Biochemist: The target is a UspA domain-containing protein from Eubacteriales.

Target sequence: MNQPSVVVCVTDQQSCVRLIHEGSRISVENSLPLYVLSVVPLKVAPRSCGEALEYLFSASREAGAEMTVFYHCDVLSTALSFIHKRNAAHVVLGQGSTADSSFIKGMMEGCGASIHVVDKNGSKTDYPTSARLDYNRGA

Starting nanobody sequence: EVQLVESGGGLVQPGGSLRLSCVGSGRGIEYANMGWYRQAPGQEPEFLARISPLGYTAYADSVKGRFTISRDLAKSTVYLQMDYLKPEDTAVYYCNAINFALNVDAWGQGTQVTVSS

Structural biologist: All structures and binding effects here are computed, so however plausible they seem, none is a measurement.

Biochemist: Numbering sequentially along each chain, the first step is p.Pro53Asp in the nanobody's CDR2. What does it do?

Structural biologist: The proline rests against the target's helical Ala63. Replacing it brings a large predicted loss, with no reliable binding pose. A charged carboxylate probably suits that small nonpolar contact badly, and the loop also gives up proline's rigidity. The starting design remains the incumbent.

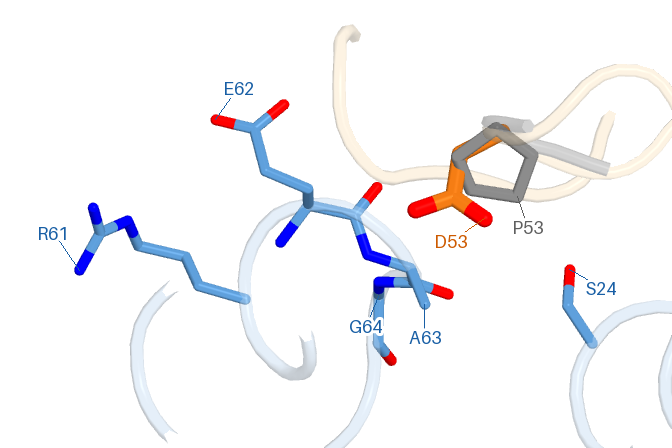
The p.Pro53Asp variant overlaid on the earlier pose near target Glu62 and Ala63, with the old side chain gray, the new one orange and target residues blue. The close-ups each come from a single predicted structure, whose polar contacts are dashed; the text follows the consensus of the predictions, so the two can differ.

Biochemist: What about p.Ser52Met, next door?

Structural biologist: Ser52 hydrogen-bonds to the target's Ser24 and lies against Val28, one helical turn along. The mutant is a much poorer predicted binder and cannot be placed with confidence. Methionine lacks the hydroxyl and is probably too long for the space.

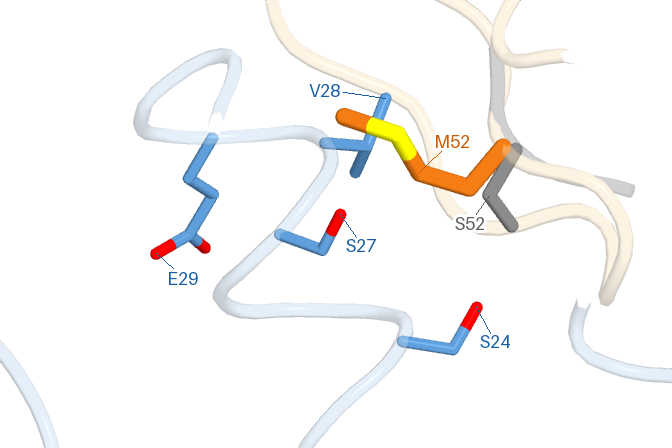
The p.Ser52Met variant overlaid on the earlier pose, with target Ser24 and Val28.

Biochemist: And p.Ser52Asn together with p.Asn103Asp in CDR3?

Structural biologist: Ser52 has those same partners, while Asn103 makes no lasting target contact. Predicted affinity decreases sharply, and no dependable pose emerges. I suspect the asparagine at 52, polar but bulkier than serine, though this step cannot separate the mutations.

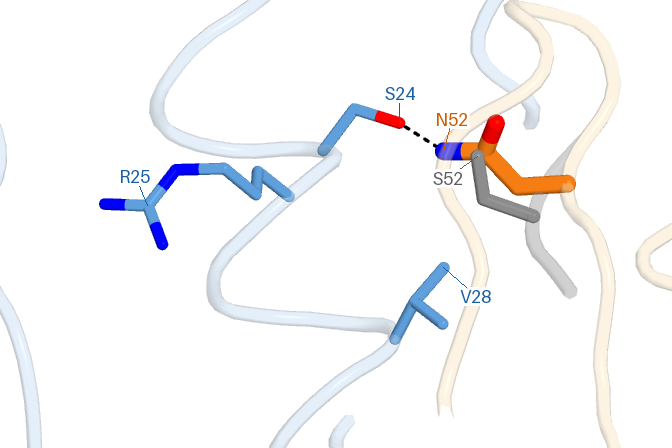
Position 52 in p.Ser52Asn, with target Ser24, Arg25 and Val28.

Biochemist: Next come p.Arg50Pro in CDR2 and p.Phe100Ile in CDR3. What do they replace?

Structural biologist: Arg50 hydrogen-bonds to the backbone of target Val28 and leans on Val28 and Ser31. Phe100 covers the target's Gln3 and Pro33. The pair is predicted to be very harmful, leaving the pose unresolved. Proline cannot supply arginine's hydrogen bond, and isoleucine has no flat ring to offer Pro33, so either could be responsible.

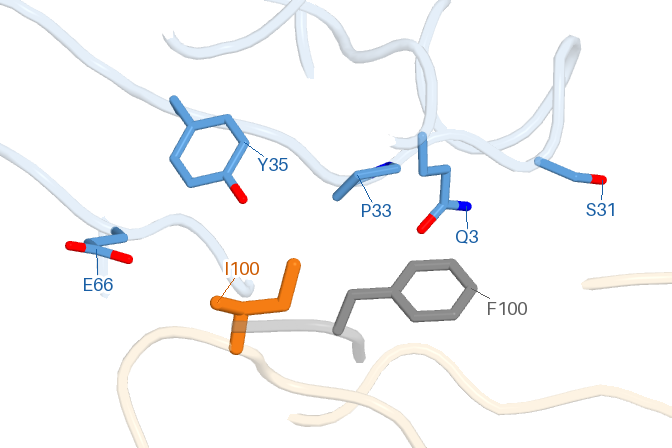
Position 100 in p.Phe100Ile, with target Gln3, Ser31 and Pro33.

Biochemist: How does p.Arg50Ser fare alone?

Structural biologist: It takes away the arginine touching target Val28 and Ser31, and is predicted to destabilize the complex severely. No convincing pose remains. Serine can donate a hydrogen bond, but is probably far too short to reach that backbone.

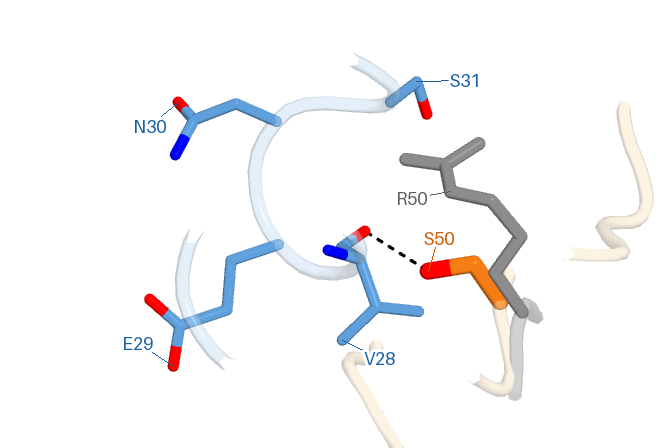
Position 50 in p.Arg50Ser, with target Val28 through Ser31.

Biochemist: And a larger residue there, p.Arg50Tyr?

Structural biologist: Again the arginine's grip on target Val28 and Ser31 is at stake. The predicted loss is large, and the nanobody's placement becomes uncertain. Bulk seems insufficient, perhaps because a rigid ring cannot aim its donor as arginine's flexible chain does.

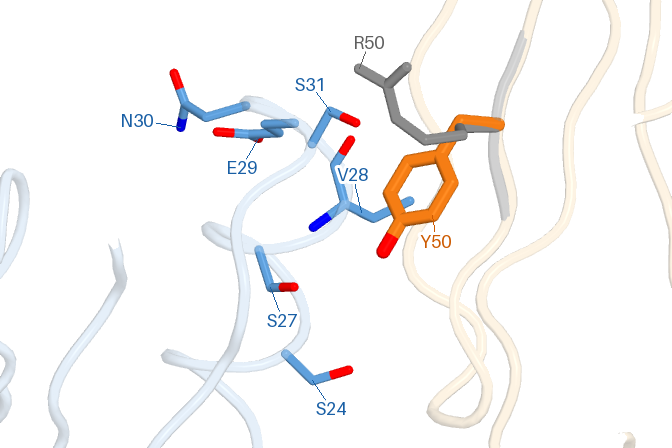
The p.Arg50Tyr variant overlaid on the earlier pose, with target Val28 and Ser31.

Biochemist: What happens with p.Tyr31Glu in CDR1?

Structural biologist: The nanobody's Tyr31 lies against target Arg61 and Glu62. The mutant is a better predicted binder and becomes the incumbent. Glutamate only grazes the target's Arg61 and Gly64, while Phe100 gains contact with target Ser31. No salt bridge appears, so the contacts don't readily explain the gain, but the ring seems dispensable.

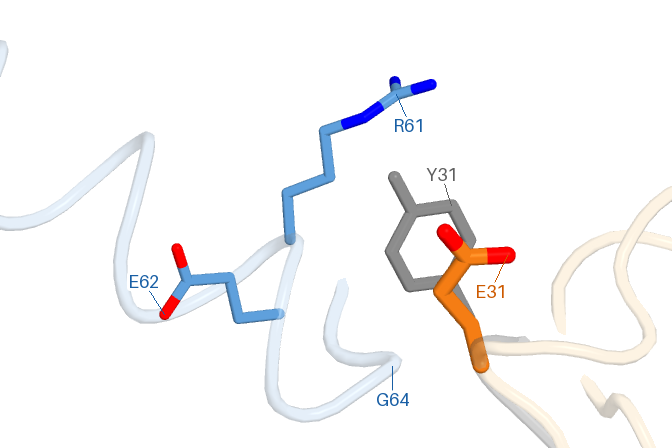
Position 31 in p.Tyr31Glu, with target Arg61, Glu62 and Gly64.

Biochemist: With Glu31 carried forward, what does p.Arg50Lys do?

Structural biologist: It keeps a positive charge on the residue that bonds to the target's Val28 backbone. Predicted affinity decreases steeply, with no trustworthy pose. Charge alone seems inadequate. Arginine's longer reach and flat guanidinium group, with its several donors, may be what fits the end of this helix.

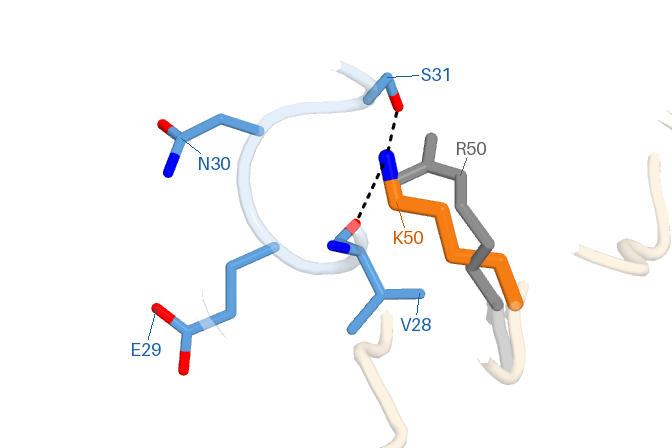
Position 50 in p.Arg50Lys, with target Val28 through Ser31.

Biochemist: How about p.Ile51Thr with p.Tyr56Phe, both in CDR2?

Structural biologist: Ile51 just brushes target Val28, and Tyr56 lies across target His21, Ser24 and Arg25. Together the mutations are predicted to be harmful, so the incumbent stays. Both new residues keep those contacts, and the nanobody's Glu31 now meets target Glu62. Losing tyrosine's hydroxyl or isoleucine's nonpolar bulk might matter, but the contacts don't settle the cause.

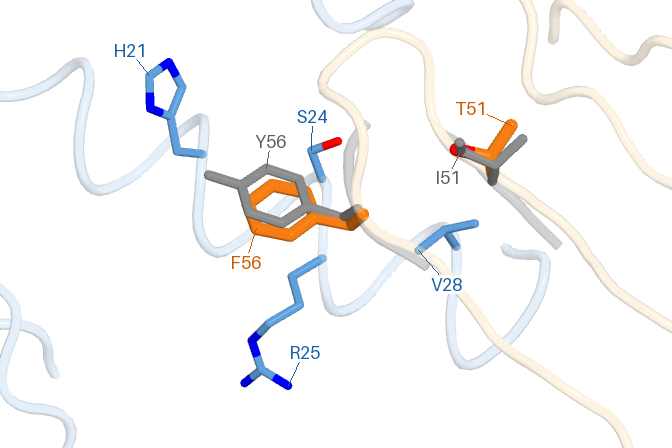
The p.Tyr56Phe and p.Ile51Thr mutations, with target His21, Ser24, Arg25 and Val28.

Biochemist: What does p.Arg50Gln give?

Structural biologist: A neutral amide replaces the arginine beside target Val28 and Ser31. This is a far poorer predicted binder, without a credible pose. Glutamine has donors but less reach, which fits the idea that this site needs arginine's particular geometry.

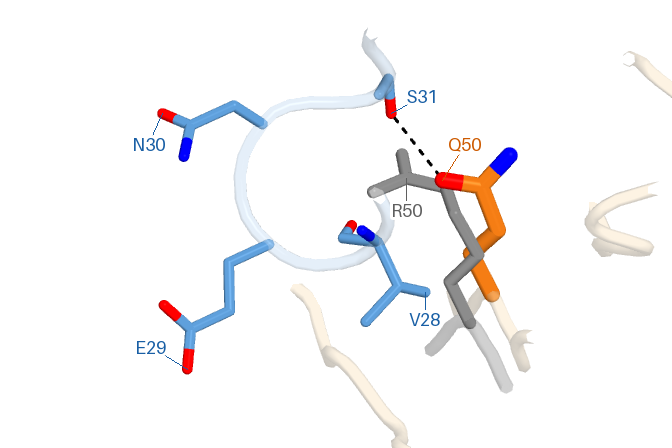
Position 50 in p.Arg50Gln, with target Val28 through Ser31.

Biochemist: And p.Ala101Val in CDR3?

Structural biologist: Ala101 has no consistent contact with the target. The mutation is predicted to stabilize the complex, and joins Glu31 in the incumbent. Valine settles against target Ala65 and the strand residue Glu66. Its extra methyl groups probably fill space that alanine leaves empty.

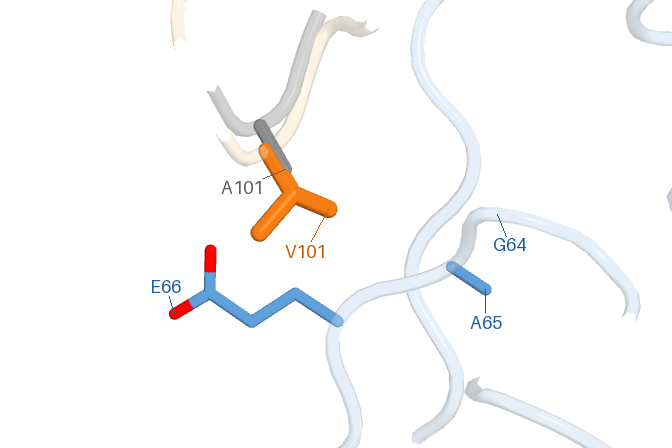
Position 101 in p.Ala101Val, with target Gly64, Ala65 and Glu66.

Biochemist: What follows from p.Leu54Val in CDR2?

Structural biologist: In the incumbent, Leu54 spans two target helices, touching His21 and Ser24 on one and Glu62 and Ala63 on the other. The result is a large predicted loss. Valine retains only His21 and Ala63, and a hydrogen bond that Tyr56 now makes to target His21 disappears. The shorter, beta-branched side chain probably underfills the groove.

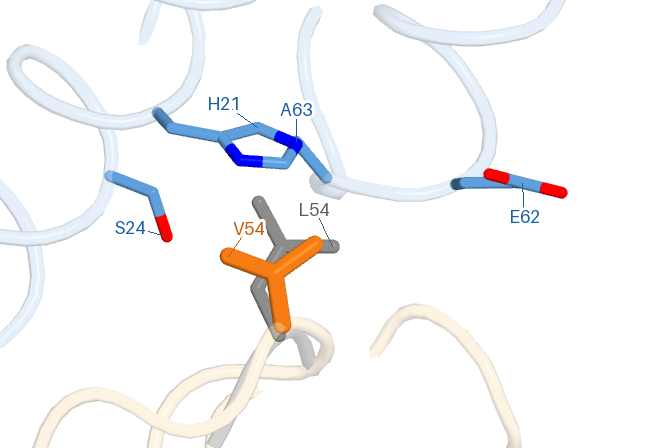
Position 54 in p.Leu54Val, with target His21, Ser24, Glu62 and Ala63.

Biochemist: Back at position 52, what about p.Ser52Glu?

Structural biologist: This removes the hydroxyl bonded to target Ser24, beside Val28, and is predicted to be strongly harmful. The nanobody adopts a different pose, where glutamate touches target Gln13 and Gln14 and hydrogen-bonds to Ser15 and the backbone of Gln14 and Ser15. Those bonds likely reflect displacement from a site too tight for glutamate.

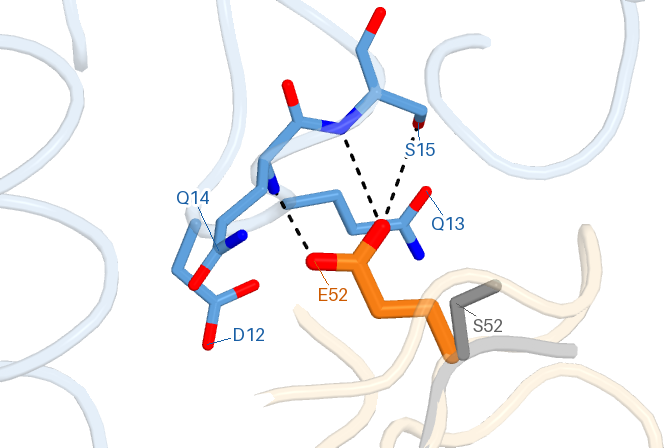
The p.Ser52Glu mutation, with the earlier binder overlaid on the new pose near target Gln13, Gln14 and Ser15.

Biochemist: What of p.Pro53Arg combined with p.Ile98Trp in CDR3?

Structural biologist: Pro53 sits on target Ala63, and Ile98 skims target Ser31. Predicted affinity decreases greatly, and no pose is well supported. Either large side chain could crowd the interface. The result with aspartate at 53 makes the missing proline a suspect, without clearing tryptophan.

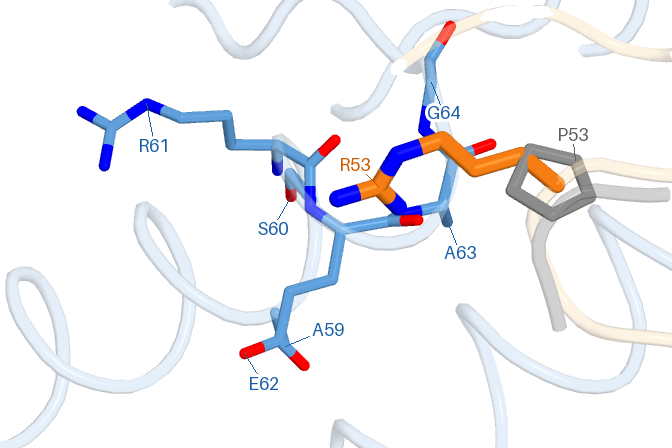
Position 53 in p.Pro53Arg, overlaid on the earlier pose near target Arg61 through Gly64.

Biochemist: How does p.Tyr56Gln do?

Structural biologist: Tyr56 hydrogen-bonds to target His21 and covers His21, Ser24 and Arg25. The mutation is predicted to destabilize the complex greatly, leaving no reliable placement. Glutamine is polar but lacks the broad aromatic face. Since the phenylalanine variant keeps those packing contacts, the ring probably matters most.

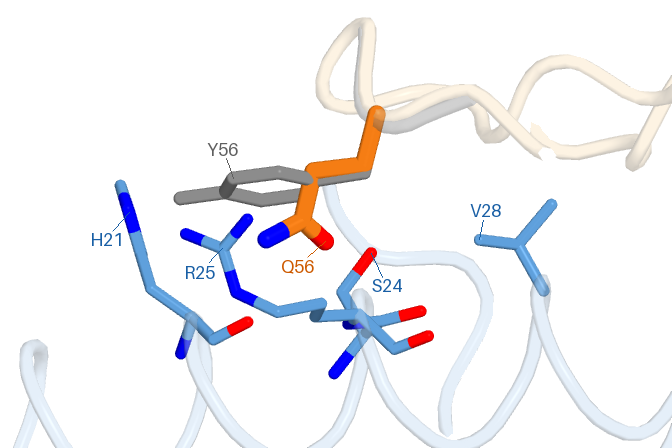
The p.Tyr56Gln variant overlaid on the earlier pose, with target His21, Ser24 and Arg25.

Biochemist: And p.Ser52Thr?

Structural biologist: It adds a methyl group to the serine that meets target Ser24 and Val28. That is a much poorer predicted binder, with an undetermined pose. Threonine still has a hydroxyl, so the likely trouble is a lack of room against the helix.

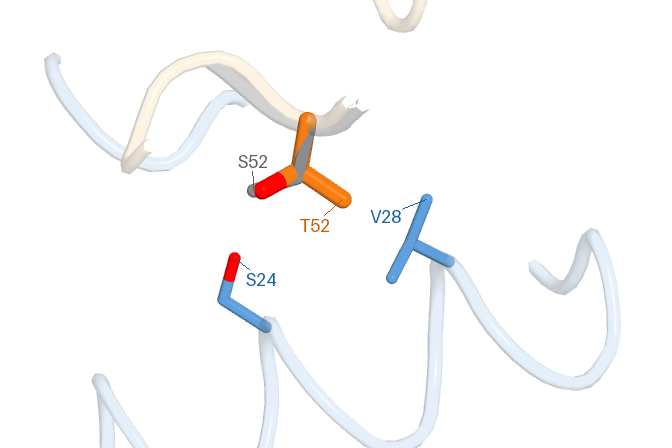
The p.Ser52Thr variant overlaid on the earlier pose, with target Ser24 and Val28.

Biochemist: What does p.Ser52Met do now that Glu31 and Val101 are present?

Structural biologist: The serine still bonds to target Ser24 and touches Val28. Once more the predicted loss is large and no firm pose emerges. Gains elsewhere apparently cannot compensate for crowding here.

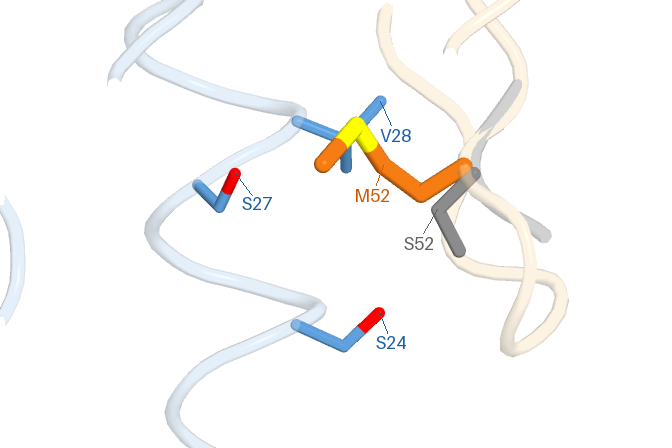
The p.Ser52Met variant overlaid on the earlier pose, with target Ser24, Ser27 and Val28.

Biochemist: What about p.Glu31Arg together with p.Ile98Asn?

Structural biologist: The nanobody's Glu31 lightly touches target Arg61 and Gly64, as Ile98 does target Ser31. The pair is predicted to be helpful and enters the incumbent. Arg31 presses against Arg61 and Gly64, despite sharing Arg61's positive charge, while Asn98 still only skims Ser31.

The rest of CDR3 changes its contacts. Asn99 gains a hydrogen bond to the target's Gly64 backbone, Val101 reaches target Pro33, and Phe100 trades target Ser31 and Leu32 for Gln3. That resettling may explain the gain, but neither mutation can take the credit alone.

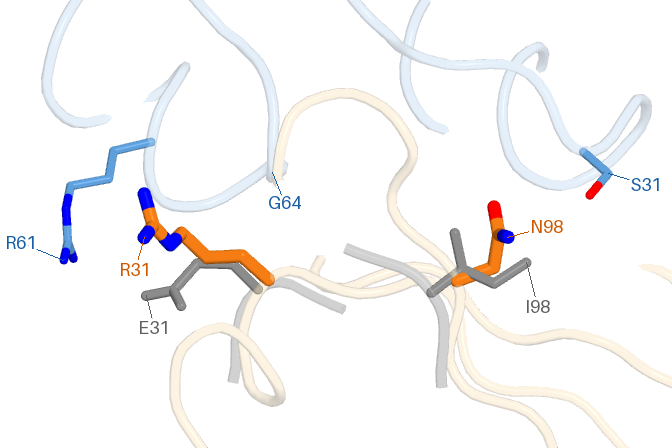
The p.Glu31Arg and p.Ile98Asn mutations, with target Ser31, Arg61 and Gly64.

Biochemist: Which design is best overall?

Structural biologist: That incumbent, carrying p.Tyr31Arg, p.Ile98Asn and p.Ala101Val relative to the start. It is a far better predicted binder than the starting nanobody, with a confidently modelled interface.

Final sequence: EVQLVESGGGLVQPGGSLRLSCVGSGRGIERANMGWYRQAPGQEPEFLARISPLGYTAYADSVKGRFTISRDLAKSTVYLQMDYLKPEDTAVYYCNANNFVLNVDAWGQGTQVTVSS

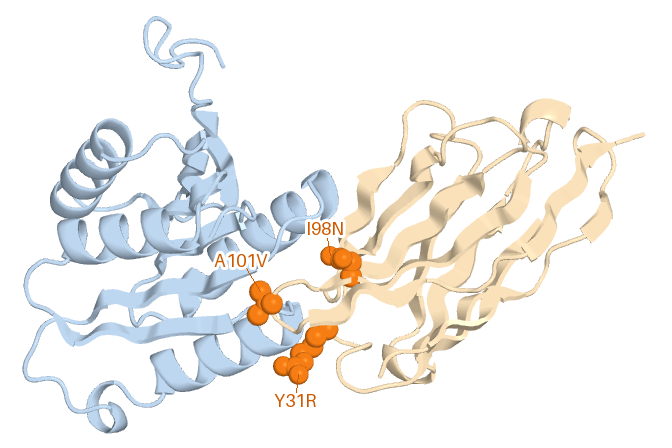
The whole final complex, with the target pale blue, the binder pale orange and side chains that differ from the start as orange spheres.

Biochemist: So what does this target want from a binder?

Structural biologist: The predictions favor a closely fitted CDR2 along the target helix bearing His21, Ser24 and Val28. They call for arginine at 50 to reach the Val28 backbone, a small serine at 52 to bond with Ser24, and proline at 53 against Ala63. Leucine at 54 bridges the helices, and an aromatic ring at 56, preferably tyrosine, covers His21 through Arg25. The nanobody's Asn33 also bonds to target Ser27, and Ala58 touches Glu29, though neither is varied.

The predicted gains come from CDR1 and CDR3. They favor valine over alanine at 101, against target Pro33, Tyr35 and Glu66, beside Phe100 and the backbone bond from Asn99. Arg31 with Asn98 is favored as a pair, but glutamate also outdoes tyrosine at 31, so no simple charge rule applies there.

The predictions argue against replacing Arg50 even with lysine, enlarging Ser52 even to threonine, putting a charge at 53, shortening Leu54 or removing the ring at 56.